# Designing a minibinder against a Rhizobium DUF7674 protein

The target is a DUF7674 domain-containing protein from Rhizobium.

Target sequence: MSKDKTNQSSFEFDRSNMFEPLLEADPSFCGMWESFKRTYESDDDELPNYIALAELARHLVQNLETGNTNRFSAVFDVVERWHLTGDPYVKETATIGLLEDLQNTRLHRNTRPEDFLSWLQPETRIWWVKVQEFWTTGKLIR

Starting binder: EEEIEREFFVAFVKEFREVVDDLWEEYFELKDSGDDSEDKEEIIKALYKLYENLKEGYRELIFEE

The predicted pose of the binder on its target:
Amino acid sequence: MSKDKTNQSSFEFDRSNMFEPLLEADPSFCGMWESFKRTYESDDDELPNYIALAELARHLVQNLETGNTNRFSAVFDVVERWHLTGDPYVKETATIGLLEDLQNTRLHRNTRPEDFLSWLQPETRIWWVKVQEFWTTGKLIR
Amino acid sequence: EEEIEREFFVAFVKEFREVVDDLWEEYFELKDSGDDSEDKEEIIKALYKLYENLKEGYRELIFEE
């Protein structure tokens, strides 16, 4: 009883459905998502979500670079929900599959990772900072 | 002494990340190329699997959970 009394929540998101709201938030990602599914579906039941999140990170940085940020409010609402109501897999992949890639300076030409800060909601910002702390100090993400 | 071990660990993880980033760049170069061969599709599928496996190992190195 005591191990179960704090908060018994069902997860809103798992690895199989986490992209559904993202595609609604930013339909311009749908083509990449469909191409990705076609390539992988023929071999395996599990979608390779890390590569899809890497595609998404590149897509978001390209949009940032060109000023196409009209969908960012909706996108980062989804990312916040991933961190709040995702299962452990979704929370971890949102952090090191998306947030870490958005911080990757290899993706940025005329922008900086800090240009995303104004779009980050509270939970996402906590995890964003933890990723930065790992790379600067070696503090493991917990 | 623990700080030195952590510095070696972070350096190791940084090297691992460099491999992941290089694979990521090769994936996008191939994906963006005009090549339509079946070899391209097979190589992309292999890169998907390799990238996913490297990221899973990478995740285990940096999360304390």
């Amino acid at each position: 009883m005591s191990k179960d009394k704090t908060n018994q929540s069902s997860f809103e998101f798992d690895r199989s459905n986490m992209f559904e709201p993202l595609l609604e938030a930013d339909p311009s990602f749908c083509g990449m998502w469909e191409s990705f599914k076609r390539t992988y579906e023929s071999d395996d039941d599990e979608l390779p979500n890390y590569i899809a999140l890497a595609e998404l990170a590149r897509h978001l940085v390209q949009n940032l670079e060109t000023g196409n940020t009209n969908r960012f409010s909706a996108v980062f609402d989804v990312v916040e929900r991933w961190h709040l109501t995702g299962d452990p897999y979704v929370k971890e992949t949102a952090t090191i599959g998306l947030l870490e890639d958005l911080q990757n300076t290899r993706l940025h030409r005329n922008t900086r990772p800090e240009d995303f800060l104004s779009w980050l909601q509270p939970e996402t910002r906590i995890w964003w900072v933890k990723v930065q702390e790992f790379w600067t100090t070696g503090k493991l993400i917990r | 002494e623990e700080e030195i071990e952590r510095e070696f660990f972070v350096a190791f993880v940084k090297e691992f990340r460099e491999v992941v980033d290089d694979l990521w760049e090769e994936y996008f170069e191939l994906k963006d190329s005009g090549d339509d061969s079946e070899d391209k599709e097979e190589i992309i599928k292999a890169l998907y699997k390799l990238y996913e496996n490297l990221k899973e190992g990478y995740r285990e190195l940096i999360f304390e959970e």

Every structure and outcome here is a computed prediction, and none comes from a measurement.

## The helical face and the C-terminal loop

The first mutant has tryptophan in place of the binder's Phe28, alanine in place of Tyr48 and arginine in place of Phe63. It ranks worse than the starting design, which stays. Trp28 trades the target's Glu55 for Leu107, while Ala48 gives up a patch around target Tyr40 and Ile51. In the binder's C-terminal loop, Phe63 lies against target Thr95, Ile96 and Ile141, where arginine finds no lasting partner. The whole binder also shifts, so blame is hard to assign.

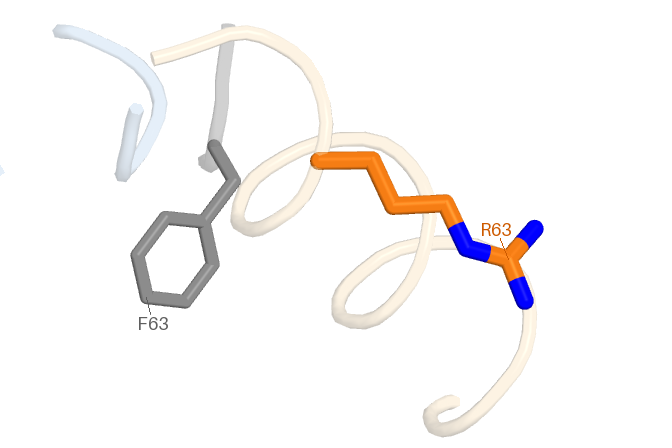
Arginine in place of Phe63, with the old binder overlaid on the new pose; old side chains are gray, new ones orange and target residues blue, though none is near enough to appear here. In every panel, a dashed line is a polar contact in that particular model; the text follows the consensus of the predictions, so the two can differ.

With methionine in place of Tyr27 and aspartate in place of Glu52, the binder is predicted to bind better, and this becomes the best design so far. On the first helix, position 27 exchanges a hydrogen bond to target Glu55 for nonpolar contact with Ile51. On the second, the shorter Asp52 stays against target Pro48 and Tyr50 but drops a hydrogen bond to the latter's backbone. The new hydrophobic contact may be the gain, though neither substitution is tested alone.

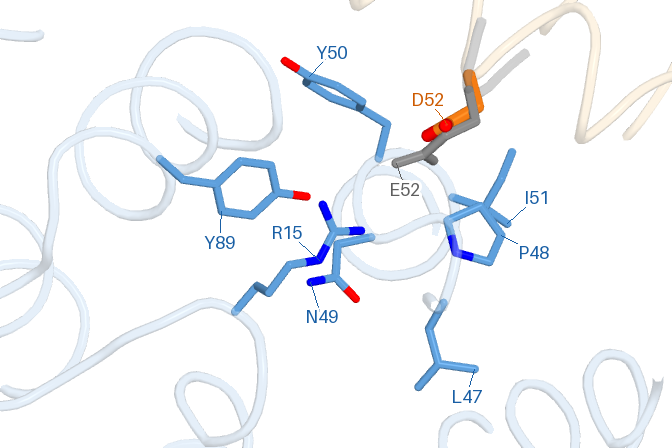
Aspartate in place of Glu52, beside target Pro48, Asn49 and Tyr50.

Glutamine in place of Tyr58 and glycine in place of Glu64 leave the ranking about the same and are not kept. Gln58 preserves the tyrosine's hydrogen bond to target Glu100 and its contact with Trp135. Gly64 loses a salt bridge to target Arg142 and a backbone hydrogen bond to Ile141. The contacts do not explain why this costs so little.

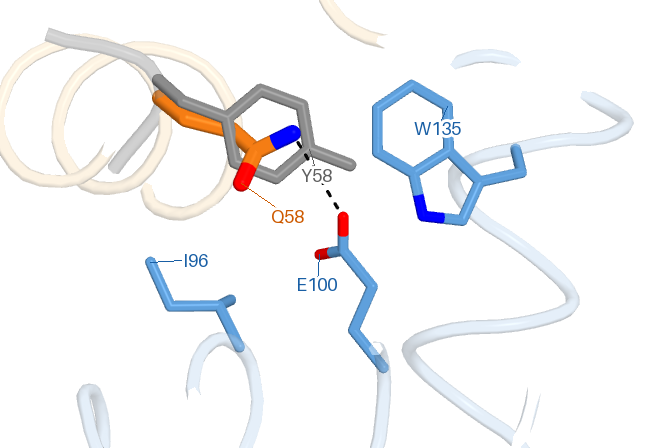
Glutamine in place of Tyr58, with target Ile96, Glu100 and Trp135.

A mutant with serine in place of Asp32 and tryptophan in place of both Lys45 and Asp52 ranks far worse. Ser32 forfeits the salt bridge to target Arg58, Trp45 moves from target Thr39 to Tyr40, and Trp52 keeps target Pro48 but loses Tyr50. The binder's Met27 also leaves target Ile51, suggesting that the bulky rings may disturb how the helices sit.

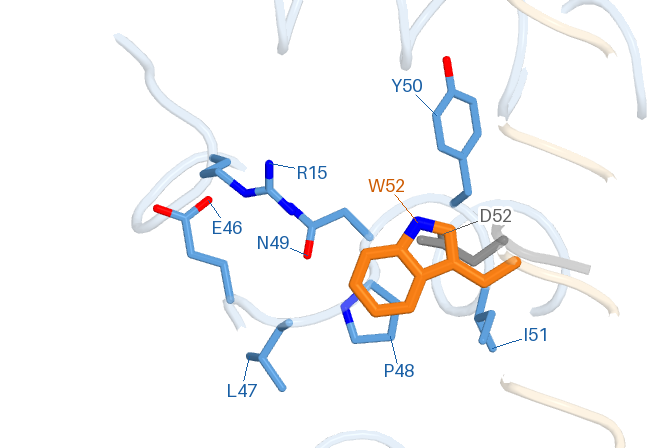
Tryptophan in place of Asp52, near target Pro48, Asn49 and Tyr50.

Leucine in place of Phe9, glutamate in place of Lys55 and lysine in place of Glu64 give a binder predicted to bind worse. Lys55 pairs with the target's Glu100 and Asp101, and Glu64 with its Arg142. Reversing these charges replaces the salt bridges with like-charge neighbours, a plausible penalty. The smaller Leu9 also loses target Leu140.

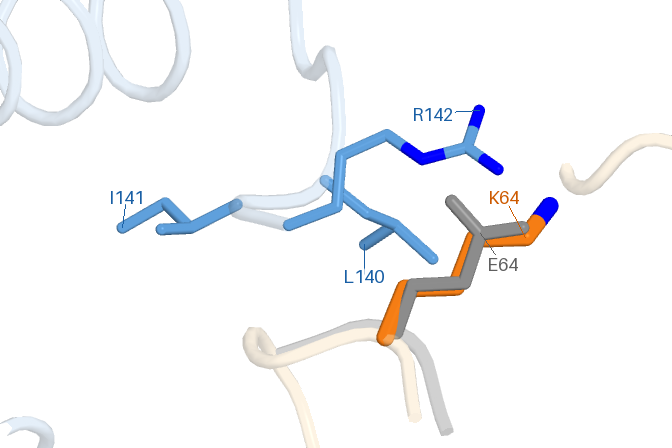
Lysine in place of Glu64, with target Leu140, Ile141 and Arg142.

## The middle of the helices

The next mutant puts glutamine in place of Asp21 and methionine in place of Tyr51, and it ranks worse. Neutral Gln21 still touches target Arg106 but loses the salt bridge to it, along with a hydrogen bond to Asn104. Met51 reaches only target Ile51, whereas the tyrosine also covers Tyr50 and Ala54. Either loss could account for the drop.

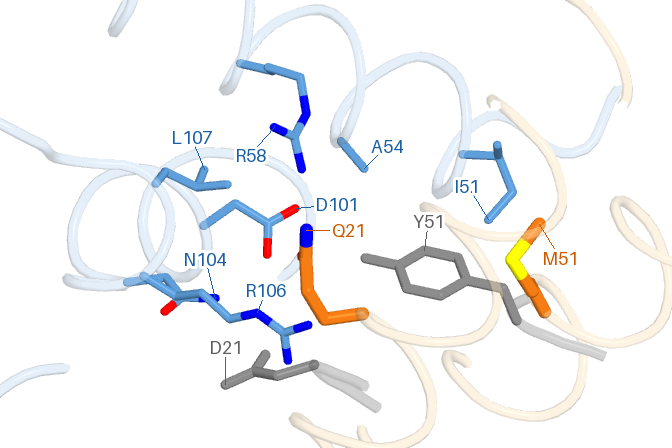
Glutamine in place of Asp21 and methionine in place of Tyr51, with target Ile51, Ala54, Asn104 and Arg106.

Phenylalanine in place of Val13, together with asparagine in place of Lys31, makes no real difference to the ranking, so neither is carried forward. Phe13 touches target Trp135 but no longer Phe134. Lys31 sits between the target's attractive Glu55 and repulsive Arg58, and asparagine hardly reaches either, so the loss and the relief may cancel.

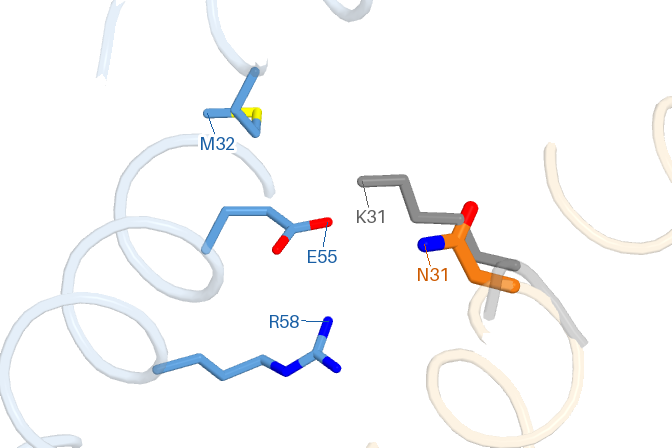
Asparagine in place of Lys31, near target Met32, Glu55 and Arg58.

## Along the second helix and into the loop

With lysine in place of Ile62 and glycine in place of Glu64, predicted binding is worse. Lys62 keeps the backbone hydrogen bond to target Ile141 and gains a salt bridge to Glu100, but the binder's Arg17 loses its own bridge to that glutamate. Gly64 again lets go of target Arg142. Since glycine is tolerated in the earlier pairing, suspicion falls on placing a charge among the target's nonpolar Ile96, Phe134 and Trp135.

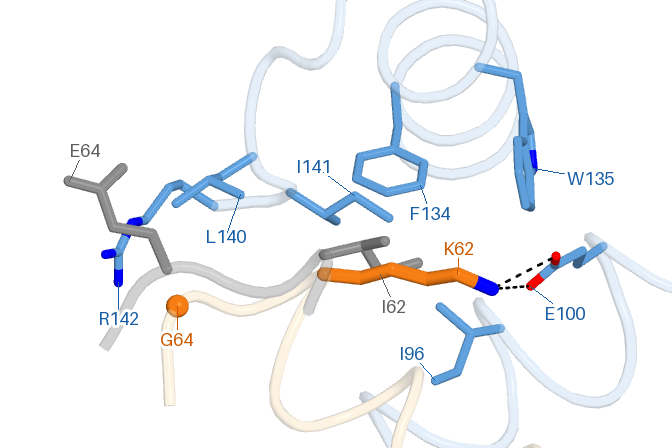
Lysine in place of Ile62 and glycine in place of Glu64, with target Ile96, Glu100, Phe134 and Arg142.

Glutamine in place of Glu25 and proline in place of Tyr48 rank worse than the best design so far. Gln25 gives up a salt bridge to target Arg106. Pro48 still meets target Tyr40 and Ile51, but proline lacks the amide hydrogen that a helix uses for bonding and may strain the second helix.

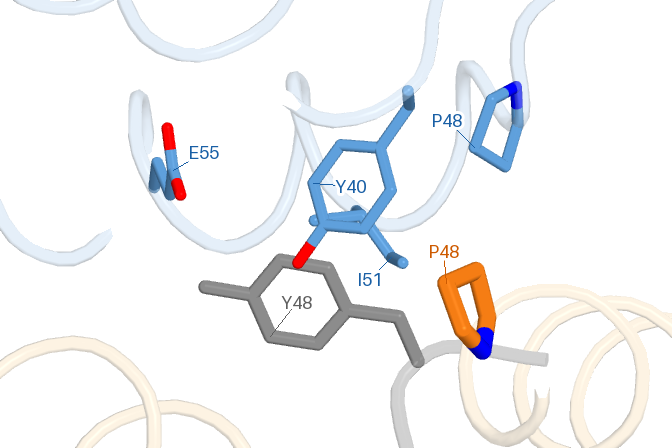
Proline in place of the binder's Tyr48, with target Tyr40, Pro48 and Ile51.

Leucine in place of both Val10 and Ile62 is predicted to improve binding, and this mutant becomes the best design so far. Val10 only grazes target Thr137 and Gly138, while the longer leucine settles against both and extends to Phe134 and Trp135. Leu62 loses target Ile96 but keeps Phe134 and the backbone bond to Ile141. Better filling at position 10 looks the likelier cause, although the substitutions arrive together.

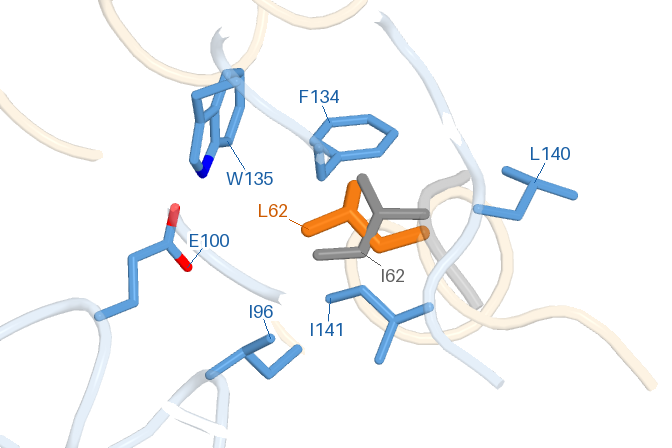
Leucine in place of Ile62, among target Ile96, Phe134, Trp135 and Ile141.

The mutant with aspartate in place of Glu25 and alanine in place of Tyr48 ranks about level and is set aside. Asp25 maintains the salt bridge to target Arg106, and here even alanine reaches target Tyr40 and Ile51. The ring at position 48 thus seems dispensable, which points to the other substitutions in the first mutant and to something beyond ring loss in the proline mutant.

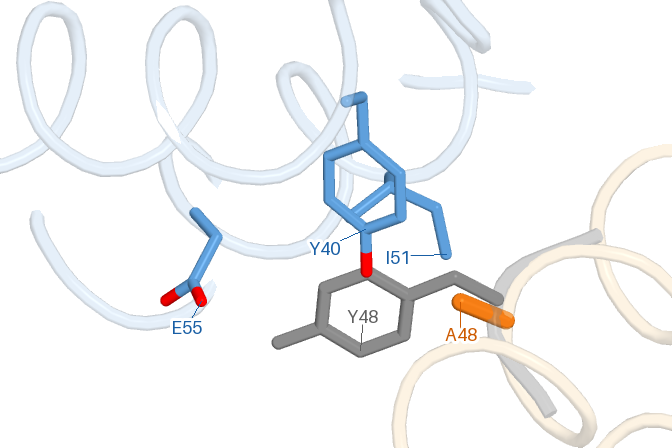
Alanine in place of Tyr48, with target Tyr40, Ile51 and Glu55.

Aspartate in place of Glu25 returns with glutamine in place of Tyr58 and aspartate in place of Glu64. This mutant ranks better, and all three substitutions join the best design so far. The shorter acids retain their salt bridges, Asp25 to target Arg106 and Asp64 to target Arg142. Gln58 rests on target Ile96 but loses Glu100 and Trp135. Elsewhere, hydrogen bonds form to target Arg106 and Tyr50, while the binder's Arg17 and Lys55 each lose a salt bridge. These mixed changes do not clearly explain the gain.

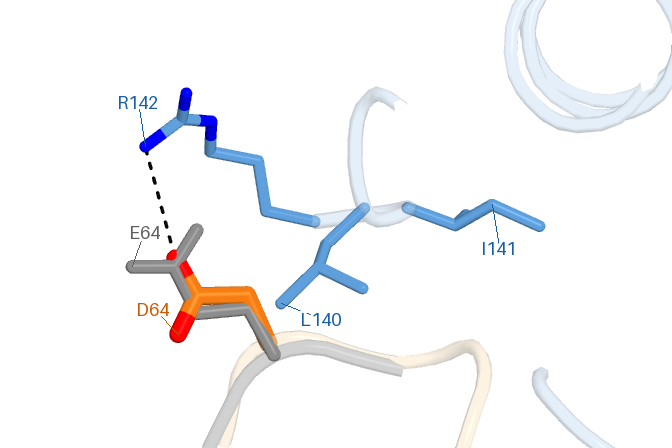
Aspartate in place of Glu64, beside target Leu140, Ile141 and Arg142.

## The aromatic contacts and their neighbours

Phenylalanine in place of Trp24, tyrosine in place of Met27 and arginine in place of Phe63 make predicted binding far worse. Trp24 spans target Ala54, Arg58, Asp101 and Leu107, of which phenylalanine keeps only Ala54. Tyr27 leaves target Ile51 to bond with Glu55 again. Arg63 pairs with target Glu92 but abandons the largely nonpolar surface of Thr95, Ile96, Trp127 and Ile141.

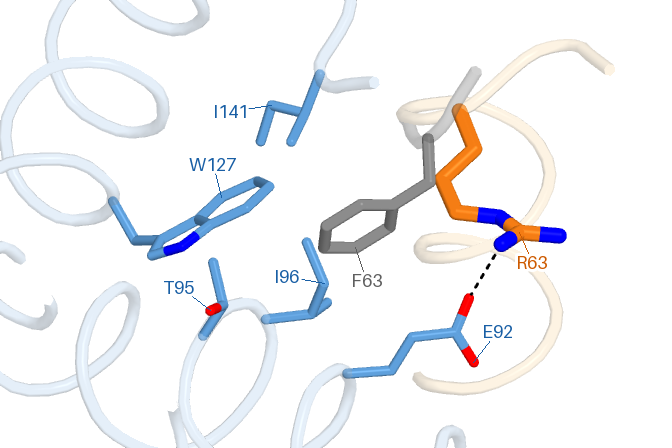
Arginine in place of Phe63, with target Glu92, Thr95, Ile96, Trp127 and Ile141.

With just phenylalanine in place of Trp24 and arginine in place of Phe63, the design again ranks far worse, so the drop does not require a change at position 27. This time Phe24 keeps the tryptophan's partners, while Arg63 has no stable hold on the target. Every mutant containing Arg63 ranks lower, making it the leading suspect, though a cost from the smaller ring at 24 cannot be excluded.

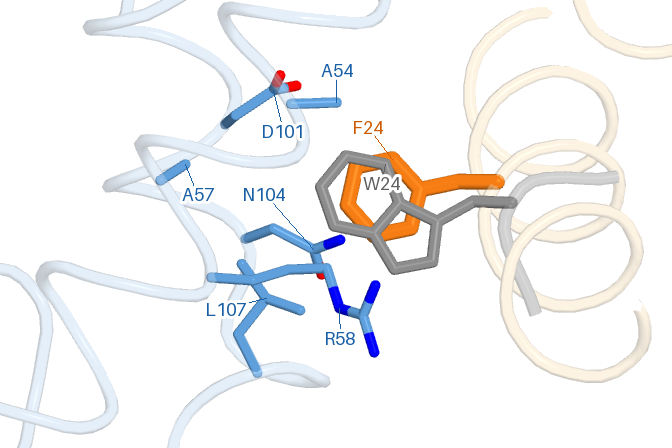
Phenylalanine in place of Trp24, with target Ala54, Arg58, Asp101 and Leu107.

A mutant carrying phenylalanine in place of Arg17, glutamine in place of Arg59 and isoleucine in place of Leu62 is predicted to bind far worse. Phe17 still lies against target Glu100 and Trp135 but offers the acid no countercharge. Gln59 reduces the salt bridge with target Glu92 to a hydrogen bond and loses Tyr50 and Ile96. Isoleucine at 62 serves in earlier designs, so the missing positive charges seem the likelier cause.

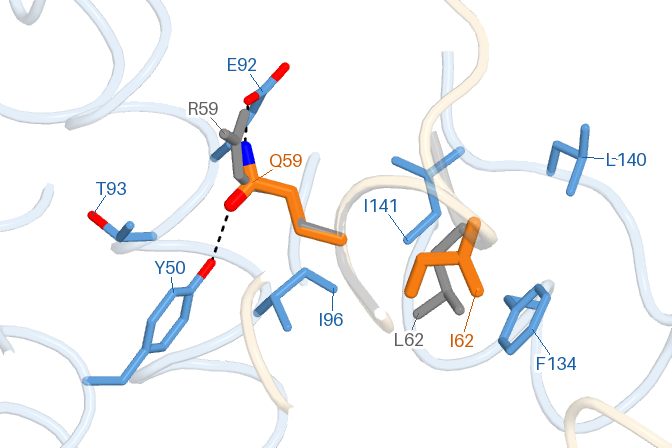
Isoleucine in place of Leu62 and glutamine in place of Arg59, with target Tyr50, Glu92, Ile96 and Phe134.

Glutamate in place of Val13 and glutamine in place of Glu18 together rank far worse. Glu13 brings a charge to the target's aromatic patch, keeping Phe134 but losing Trp135, and the binder's nearby Leu10 comes away from target Trp135 and Thr137. Gln18 loses the salt bridge to target Arg106. Both changes may contribute.

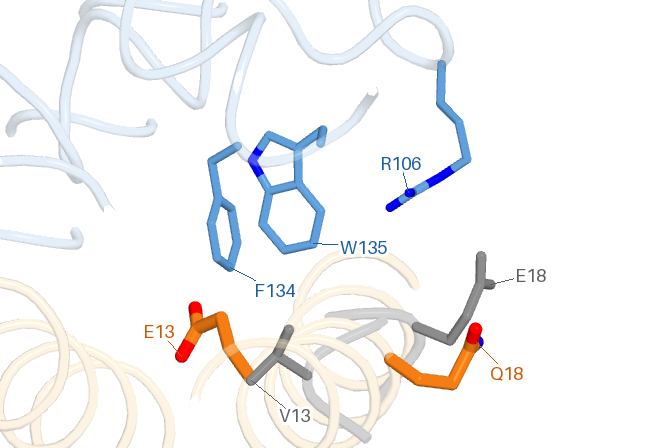
Glutamate in place of Val13 and glutamine in place of Glu18, with target Arg106, Phe134 and Trp135.

## The whole interface

The best design overall carries Leu10, Asp25, Met27, Asp52, Gln58, Leu62 and Asp64. It ranks far better than the start, and its interface is predicted with confidence.

Final binder: EEEIEREFFLAFVKEFREVVDDLWDEMFELKDSGDDSEDKEEIIKALYKLYDNLKEGQRELLFDE

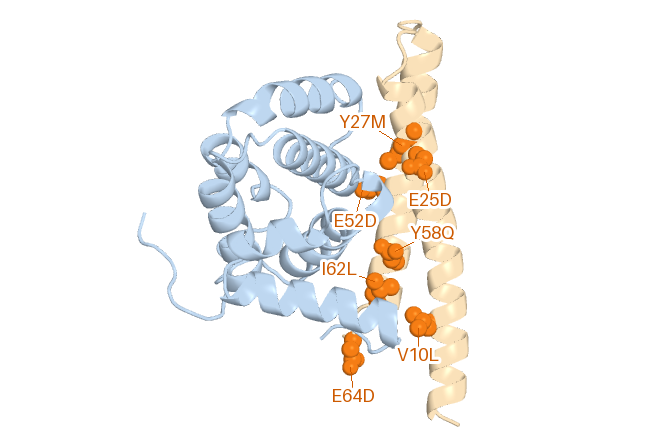
The final complex, with the target pale blue, the binder pale orange and side chains that differ from the start as orange spheres.

Because substitutions always come in groups, the preference at any one position is an inference. The predictions favor nonpolar side chains at binder positions 9, 10, 13 and 62, around the target's Phe134 and Trp135, with leucine at 10 and 62. They also favor Phe63 against target Ile96 and Ile141, and Trp24, Met27, Phe28 and Tyr51 along the target helix running from Tyr50 to Arg58.

Around these contacts, they favor matched charges. Acids at binder positions 18, 21, 22 and 25 face target Arg106, Asp32 faces target Arg58, and an acid at 64 suits target Arg142, although glycine can be tolerated there. The binder's Arg17, Lys55 and Arg59 complement the target's Glu100 and Glu92. Binder positions 31, 48 and 58 accept smaller residues.

The predictions argue against charges at binder positions 13, 62 and 63, even where a salt bridge forms. They also disfavor reversed charges at 55 and 64, tryptophans at 45 and 52, and proline at 48 within the helix.